A tryptophan sat almost at the end of our target's chain, flanked by a glutamate and the terminal arginine. The target was a DUF2384 domain-containing protein from Nocardioidaceae, and the binder was an antibody Fv.

Here was the target: MPVNELAELLRPFWSEEKVCRELALAEHELRDLEAHDDILALPTSDPTPVNIYPVEQFERADGRVRVRPALQAVFRELRATDRWTVAIAALRTAAPELDDRTPLDAARDGVAPERLAAYARRLAAEWR

And here was the starting design: VH: QVQLVQSGAEVKKPGASVKLSCKASGYNFTNYHMHWVRQAPGQSLEWLGWIYPKDGNTQYSQKFQDRVTITRDTSARTSYMELSSLRSGDTAVYFCARSLSFLLPGVFEYWGKGTLVTVSS VL: DIQMTQSPDSLAVSLGERATINCKSSQSLYSSLFKRNSLAWYQQKPGQPPKVLIYWASKRHSGVPDRFSASGSGTDFTLTISSLQAADVAVYYCHQGSFSSATFGQGTKVEIK

In silico complex, binder last:
């Protein structure tokens, strides 16, 4: 499946540089977030891939930019799933068990992270 | 209960345009792709395109991209399909269909009953 | 454009007997993103819109009876009705779909012999 078609569905994105500036992170702190599935990073299709970061995963809380905690719960449950598939699931895919909301919409509405984690576990089982 | 209610039959002359509607209810209209598919009498199904109502983004079949326009009105929970420069080969039943989910782009779970468009000279 | 070819065009099967429909695509339908074949099967009865039976080549949609099964990968796919019932008289379509395109096969009419 062409990655650039998926990118058009998931706009906008930040670069790594932009993420580090907005979240006030050193490079190694961004690597730690990625290693723990606390941030969603999407590899490009270039011969030397770089990561791009869907902007919708971030929120402003207490004057700071952070990854939405409820979405982090989804990312962790889907750690074995392709990163582009996780992005589609979390940002664009509505489900009846979320009252026809996407996980992003549910996170914005204050739905508990454990409810989103349970939903994500069901998705992971379908993707095996 | 998901319902897709389509507009009534149309009779058109060659060269005219037709604009069909599909009113959705029973789900969050903006979060699911709406597809348009047609079926000429005795023939197979032909995909025309989709719209994602949240942002209005569309994708059209290569065959129809020069003649088809798919739009939506989110407040009316309605999608529209307009086909221009009609010819007798455009005589068909036109369906709207909602995807099962964003993860299943080729799965059309709910369908309208269809709108017959007849193009005759 | 991906071409979808079904065989046979029509099929007459006795009640309780097995019906088999084949579908061939001009390109592989395997998606590395979803790790699944992006192929669906639809049933259409006279005067009705189509109804999805199978997606991801082999997964039955909710509410579809167990007598419907499907298999295949890459370019070759099969729908099987293990014990044909009167309610199964219909035209069956295979279908490939992605975010960028969708193509139906020409259909297979299933009748009672």
């Amino acid at each position: 499946m062409p990655v650039n078609e998926l990118a058009e569905l998931l706009r906008p994105f930040w670069s790594e540089e932009k993420v580090c500036r907005e979240l006030a992170l050193a490079e190694h702190e961004l690597r730690d977030l990625e290693a723990h599935d606390d941030i969603l990073a999407l590899p490009t299709s270039d011969p030397t891939p770089v990561n791009i970061y869907p902007v919708e995963q971030f929120e402003r809380a207490d004057g700071r930019v952070r990854v939405r905690p409820a979405l982090q719960a989804v990312f962790r449950e889907l750690r074995a799933t392709d990163r582009w598939t996780v992005a589609i699931a979390a940002l664009r895919t509505a489900a009846p068990e979320l009252d026809d909301r996407t996980p992003l919409d549910a996170a914005r509405d204050g739905v508990a992270p454990e409810r989103l984690a349970a939903y994500a576990r069901r998705l992971a089982a379908e993707w095996r | 209960q998901v319902q897709l209610v389509q507009s009534g039959a149309e009779v058109k002359k060659p060269g005219a345009s037709v604009k069909l509607s599909c009113k959705a209810s029973g789900y969050n209209f903006t979060n699911y792709h709406m597809h348009w598919v047609r079926q000429a009498p005795g023939q197979s199904l032909e995909w025309l395109g989709w719209i994602y109502p949240k942002d209005g983004n569309t994708q059209y079949s290569q065959k129809f991209q020069d003649r088809v326009t798919i739009t939506r009105d989110t407040s009316a929970r309605t999608s529209y399909m307009e086909l221009s420069s009609l010819r007798s080969g455009d005589t068909a039943v036109y369906f709207c269909a909602r995807s099962l989910s964003f993860l299943l782009p080729g799965v059309f779970e709910y369908w309208g009953k269809g709108t017959l468009v007849t193009v005759s000279s | 454009d991906i071409q979808m070819t079904q065989s046979p065009d029509s099929l007459a099967v006795s009640l309780g007997e097995r019906a088999t429909i084949n579908c061939k695509s001009s390109q592989s339908l395997y998606s590395s993103l979803f790790k699944r074949n992006s192929l669906a099967w639809y049933q259409q009865k006279p005067g009705q819109p189509p109804k999805v039976l199978i997606y991801w080549a082999s997964k039955r949609h909710s509410g579809v009876p167990d007598r419907f099964s499907a298999s295949g990968s890459g370019t070759d796919f099969t729908l099987t009705i293990s014990s044909l019932q009167a309610a199964d008289v219909a035209v069956y379509y295979c279908h490939q779909g992605s975010f960028s395109s969708a193509t139906f096969g020409q259909g297979t009419k299933v009748e009672i012999k």

Every structure and binding outcome here was computed, and none was measured. Binder residues carry the label VH or VL, while unlabelled residues belong to the target. Numbering runs sequentially along each chain, not by an antibody scheme.

In the starting model, CDR-H1 lay against the target's A94 and D100, and CDR-H3 rested on the surface around I88. VL reached L6, L9, W84, T85 and that tryptophan, W127. Each variant was compared with its parent sequence, the best design up to that point.

For the first variant, R to K at VL position 36, predicted affinity stayed about level. The arginine had touched W127 and hydrogen-bonded to the backbone of E126, W127 and R128, whereas lysine only grazed E126. Those bonds apparently added little, and the parent sequence was kept.

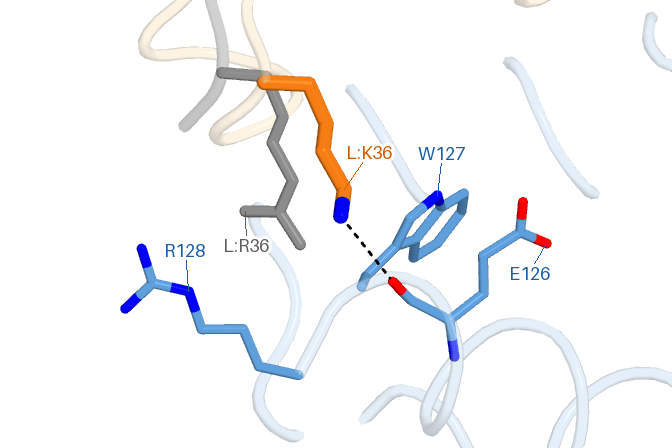
R to K at VL position 36 is shown near E126, W127 and R128, with the old side chain gray, the new one orange and target residues blue. Here and below, any dashes link polar atoms that lie close in one sampled model; a bond that most other predictions lack is treated as absent in the text.

With F to L at VL position 34, the modelled binder appeared to bind about as tightly. Phenylalanine had leaned on T85, and leucine could not be placed reliably. The ring seemed dispensable, but the mutation was not adopted.

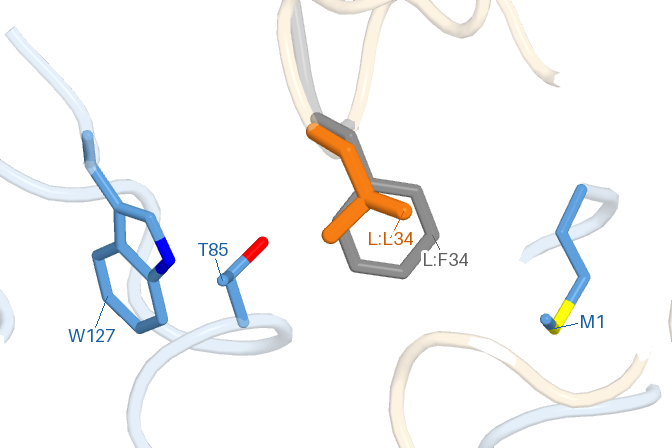
F to L at VL position 34 is shown with the target's M1, T85 and W127.

N to K at VH position 31 was flagged for a large predicted affinity gain. Lysine kept the contact with A94 and traded a hydrogen bond to the D100 backbone for a salt bridge with D105. Its length and positive charge probably suited this acidic patch. Elsewhere, E126 gained a hydrogen bond from VL Y55 and lost one from VL R36. This became the parent sequence.

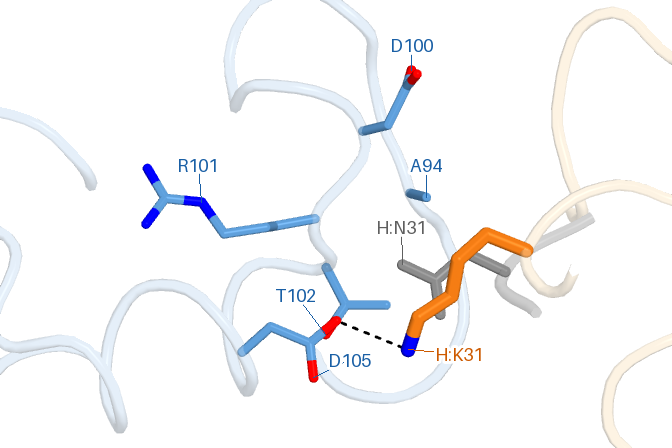
N to K at VH position 31 is shown with the target's A94, D100 and D105.

Against the target, Y to Q at VH position 32 made for a far worse predicted binder. Tyrosine had lain against A94 and D100 while hydrogen-bonding to D100. Glutamine's placement was uncertain, but it presumably could not replace both a broad ring and a well-positioned hydroxyl.

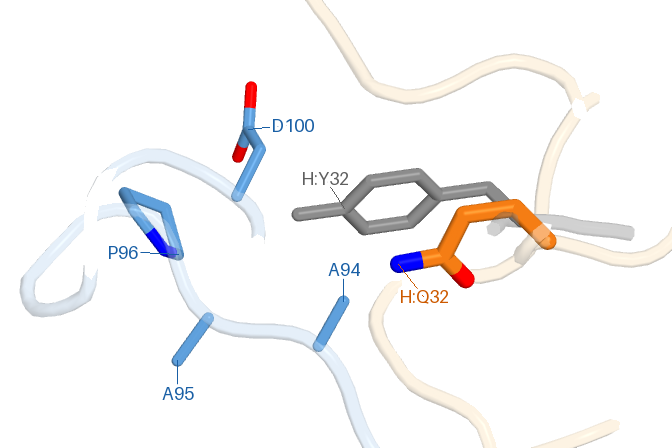
Y to Q at VH position 32 is shown with the target's A94, P96 and D100.

Substituting N to L at VH position 28 sharply reduced computed affinity. Asparagine had nestled against D100, with a hydrogen bond from its own backbone. The model left leucine unresolved, though a greasy side chain plausibly made a poor neighbour for a carboxylate.

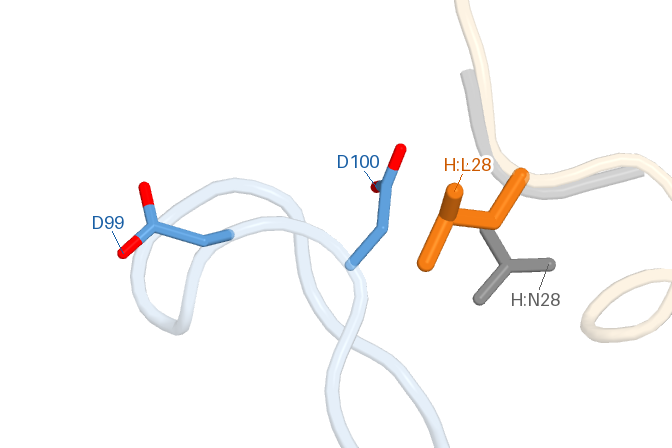
N to L at VH position 28 is shown with the target's D99 and D100.

With N to R at VH position 28 and F to T at VH position 102 introduced, predicted affinity fell steeply. The asparagine had contacted D100, and the phenylalanine had fitted among L9, I88, R92 and T93. Neither replacement had a dependable position. Threonine was probably too small for that site, but the two effects could not be separated.

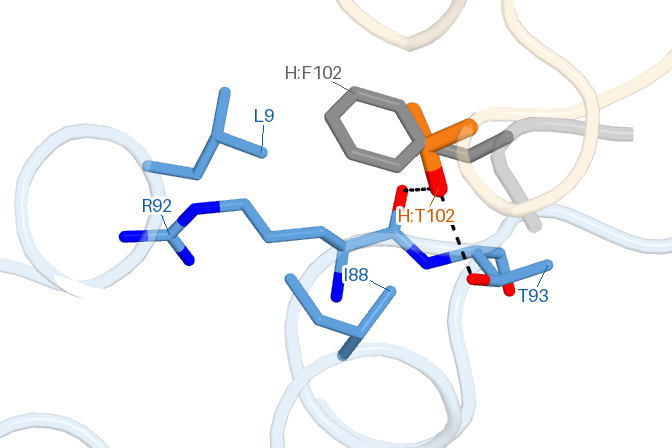
F to T at VH position 102 is shown with the target's L9, I88, R92 and T93.

For the Y to I variant at VH position 52, expected affinity dropped far below that of the parent sequence. This CDR-H2 tyrosine had only brushed R92, and isoleucine's position was unclear, so the contacts did not explain the loss.

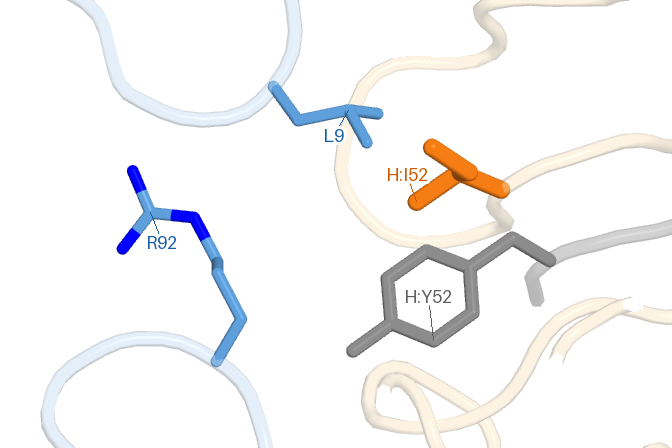
Y to I at VH position 52 is shown with the target's L9 and R92.

With L to A at VH position 103, the binder was predicted to hold much less tightly. Leucine had spanned I88, A89, T93 and W127. No trustworthy geometry emerged for alanine, but a lone methyl group would hardly have covered that largely nonpolar surface.

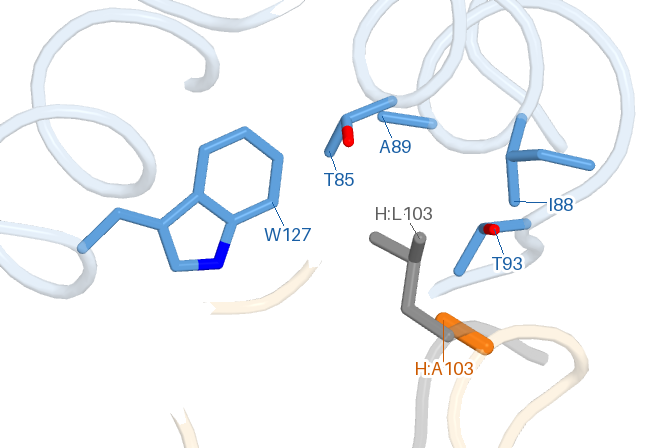
L to A at VH position 103 is shown with the target's I88, A89, T93 and W127.

S to H at VH position 101 drew a flag for a large computed affinity loss. Serine had made only glancing contact with T93 and A94. Histidine may have crowded this part of CDR-H3, although the model could not settle its position.

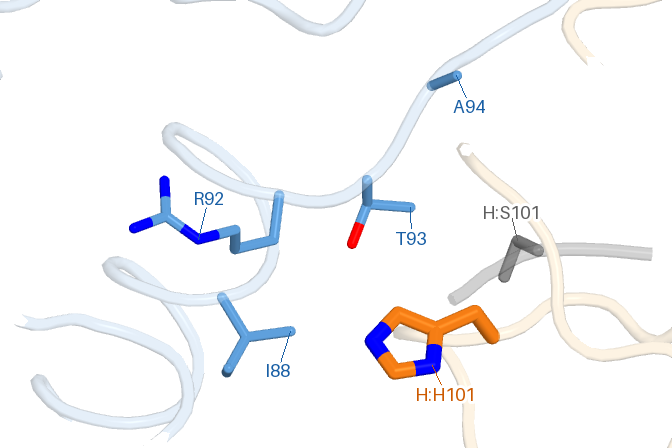
S to H at VH position 101 is shown with the target's R92, T93 and A94.

Together, G to A at VH position 26 and F to I at VL position 34 made for a far better predicted binder. VH position 26 had no lasting target contact before or after. In VL, the ring's packing on T85 gave way to light touches on L6, D82, W84 and T85.

Meanwhile, VH L103 exchanged A89 for T85 and gained a backbone hydrogen bond to T93. VL K59 bonded to the E126 backbone, and VL R36 largely released W127. The interface seemed to have resettled, though neither mutation could take sole credit. Both entered the parent sequence.

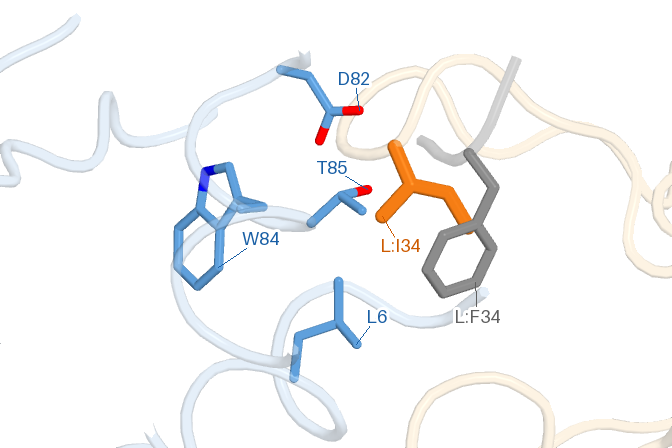
F to I at VL position 34 is shown with the target's L6, D82, W84 and T85.

Substituting R to N at VL position 36 and S to R at VL position 100 greatly reduced modelled affinity. The first gave up a faint contact with W127, and the second turned a hydrogen bond with E5 into a salt bridge. VL L33 shifted from W84 to T85, VH L103 lost its backbone bond to T93, and VL K59 stopped pressing against E126. The new charge pair apparently could not offset the other changes, whichever mutation caused them.

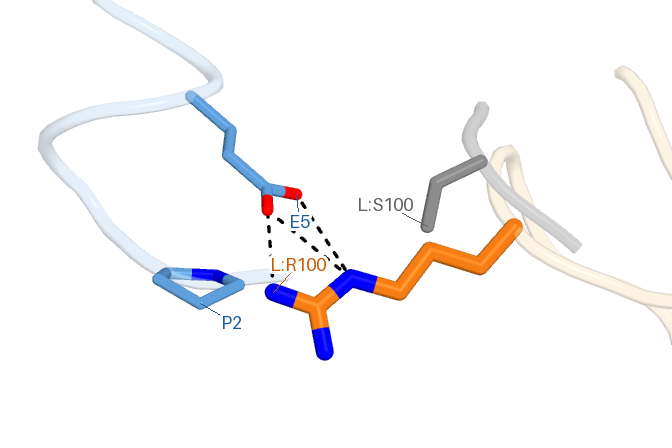
S to R at VL position 100 is shown with the target's P2 and E5.

Once I to Y at VL position 34 was introduced, predicted affinity fell a long way. Tyrosine settled on T85, replacing isoleucine's scattered light contacts. VL R36 regained a bond to the W127 backbone, but VH L103 lost its packing against T93 and VL F99 let go of E5. The bulky ring may have nudged neighbouring loops out of place.

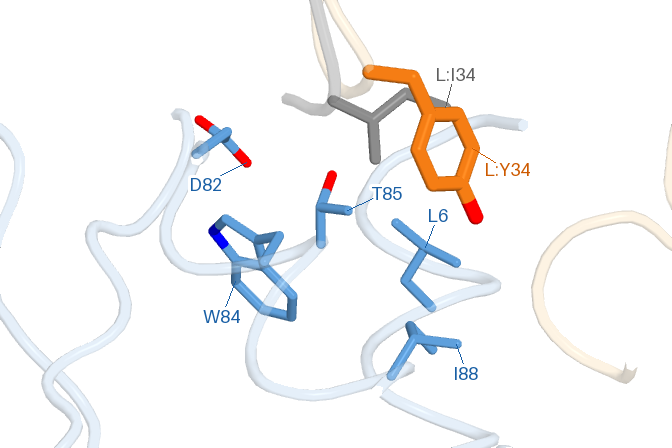
I to Y at VL position 34 is shown with the target's L6, W84 and T85.

For F to S at VL position 99, computed affinity sank well below the parent sequence's. This CDR-L3 phenylalanine had covered E5 and L9, with a backbone hydrogen bond to E5, while serine scarcely reached E5. Contacts between VH Y32 and A94 and between VL K59 and E126 also disappeared, suggesting that the ring helped seat the wider interface.

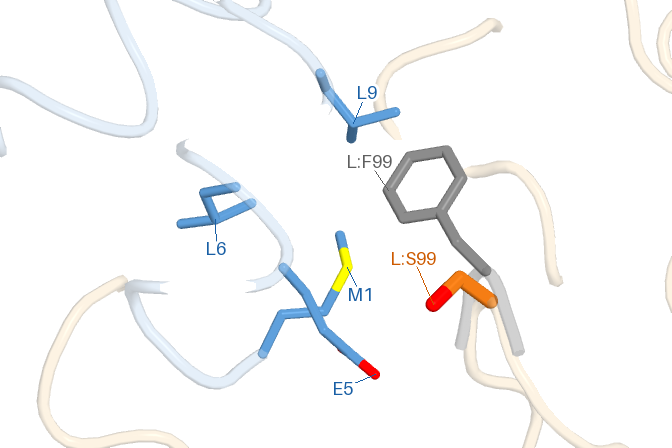
F to S at VL position 99 is shown with the target's E5, L6 and L9.

With Y to R at VH position 32, the modelled binder appeared to bind far less tightly. Arginine formed a salt bridge with D100 but lacked tyrosine's packing against A94 and D100. Although VH L103 regained A89, it lost its backbone bond to T93, while VH F102 lost I88 and VL Y55 lost its bond to E126. As with glutamine, a flexible polar chain seemed a poor substitute for the ring.

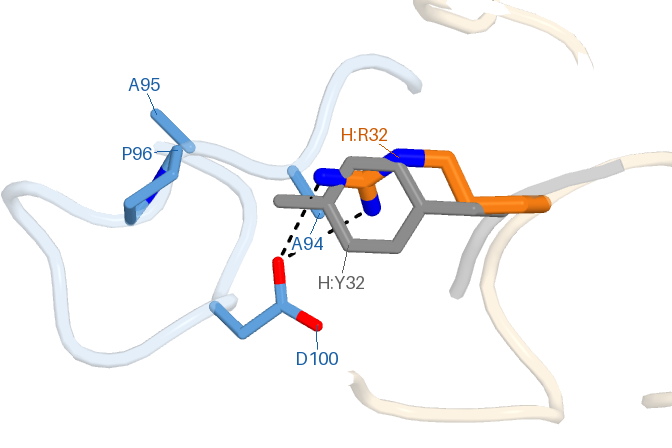
Y to R at VH position 32 is shown with the target's A94, P96 and D100.

L to R at VH position 100 was flagged for a predicted affinity gain. Leucine had made no consistent contact, whereas arginine reached from CDR-H3 to form a salt bridge with E126. VL K35 picked up D82, while VL K59 lost its packing on E126 and VL F99 its contacts with E5. This charge pair probably helped because the side chain it replaced had contributed little. The variant became the parent sequence.

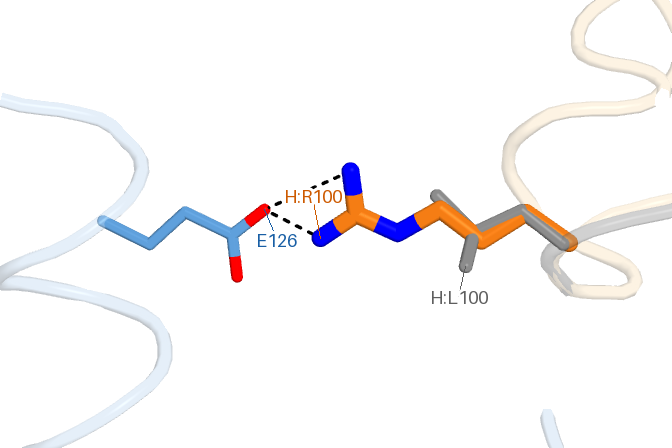
L to R at VH position 100 is shown with the target's E126.

Combining Y to A at VH position 32 with L to M at VH position 103 made for a much worse binder in the prediction. Tyrosine had engaged A94 and D100, and leucine had touched T85, I88, T93 and W127. Neither new residue could be located with confidence. Losing the ring fitted the earlier results, but methionine's own effect remained unknown.

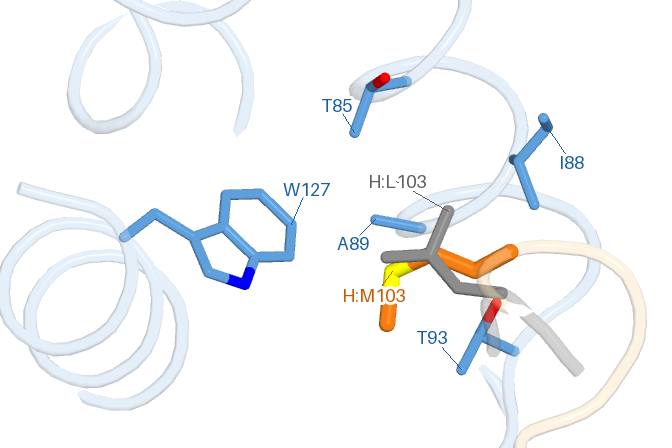
L to M at VH position 103 is shown with the target's T85, I88, T93 and W127.

Reverting K to N at VH position 31 reduced predicted affinity. Contact with A94 stayed, and the D105 salt bridge gave way to the original bond with the D100 backbone. VL K35 also lost D82, and VL F99 lost L6. That supported lysine's value in a second background.

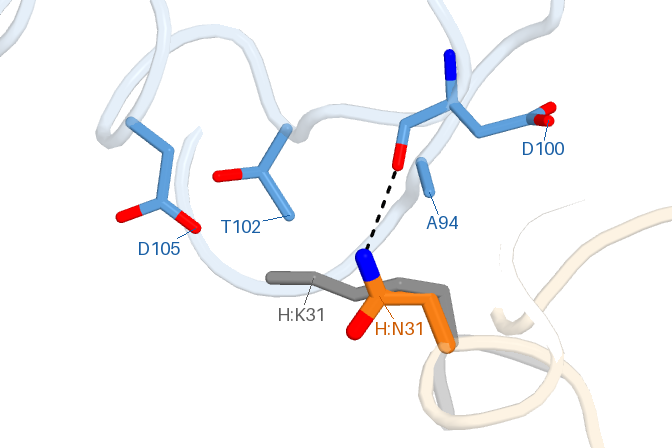
K to N at VH position 31 is shown with the target's A94, D100 and D105.

So the best design carried G to A at position 26, N to K at position 31 and L to R at position 100 in VH, plus F to I at position 34 in VL. Its interface was confidently modelled, and it was predicted to bind far better than the start.

Here was its sequence: VH: QVQLVQSGAEVKKPGASVKLSCKASAYNFTKYHMHWVRQAPGQSLEWLGWIYPKDGNTQYSQKFQDRVTITRDTSARTSYMELSSLRSGDTAVYFCARSRSFLLPGVFEYWGKGTLVTVSS VL: DIQMTQSPDSLAVSLGERATINCKSSQSLYSSLIKRNSLAWYQQKPGQPPKVLIYWASKRHSGVPDRFSASGSGTDFTLTISSLQAADVAVYYCHQGSFSSATFGQGTKVEIK

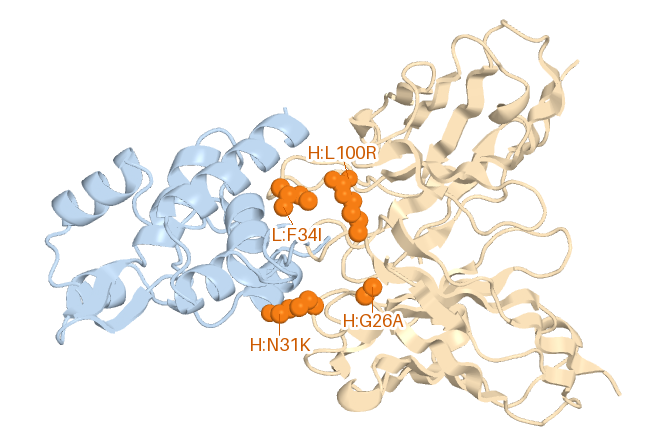
The whole final complex is shown with the target pale blue, the binder pale orange and side chains that differ from the start as orange spheres.

What, then, did this target want? The predictions favored a hydrophobic centre, with VH F102, VH L103 and VL F99 covering the surface from L6 and L9 through I88 to W127. Around it, they favored long, positive side chains facing acids: VH K31 for D105 and VH R100 for E126. Beside D100, they preferred a small polar asparagine at VH position 28 and tyrosine's ring and hydroxyl at VH position 32. They also favored keeping VH S101 small, retaining VH Y52, and using isoleucine over tyrosine at VL position 34.

The predictions argued against shrinking the hydrophobic anchors, adding bulk at lightly touching positions, or buying a salt bridge at the cost of existing packing. Charge paid off in the models where the mutated residue reached an acid without giving up packing of its own.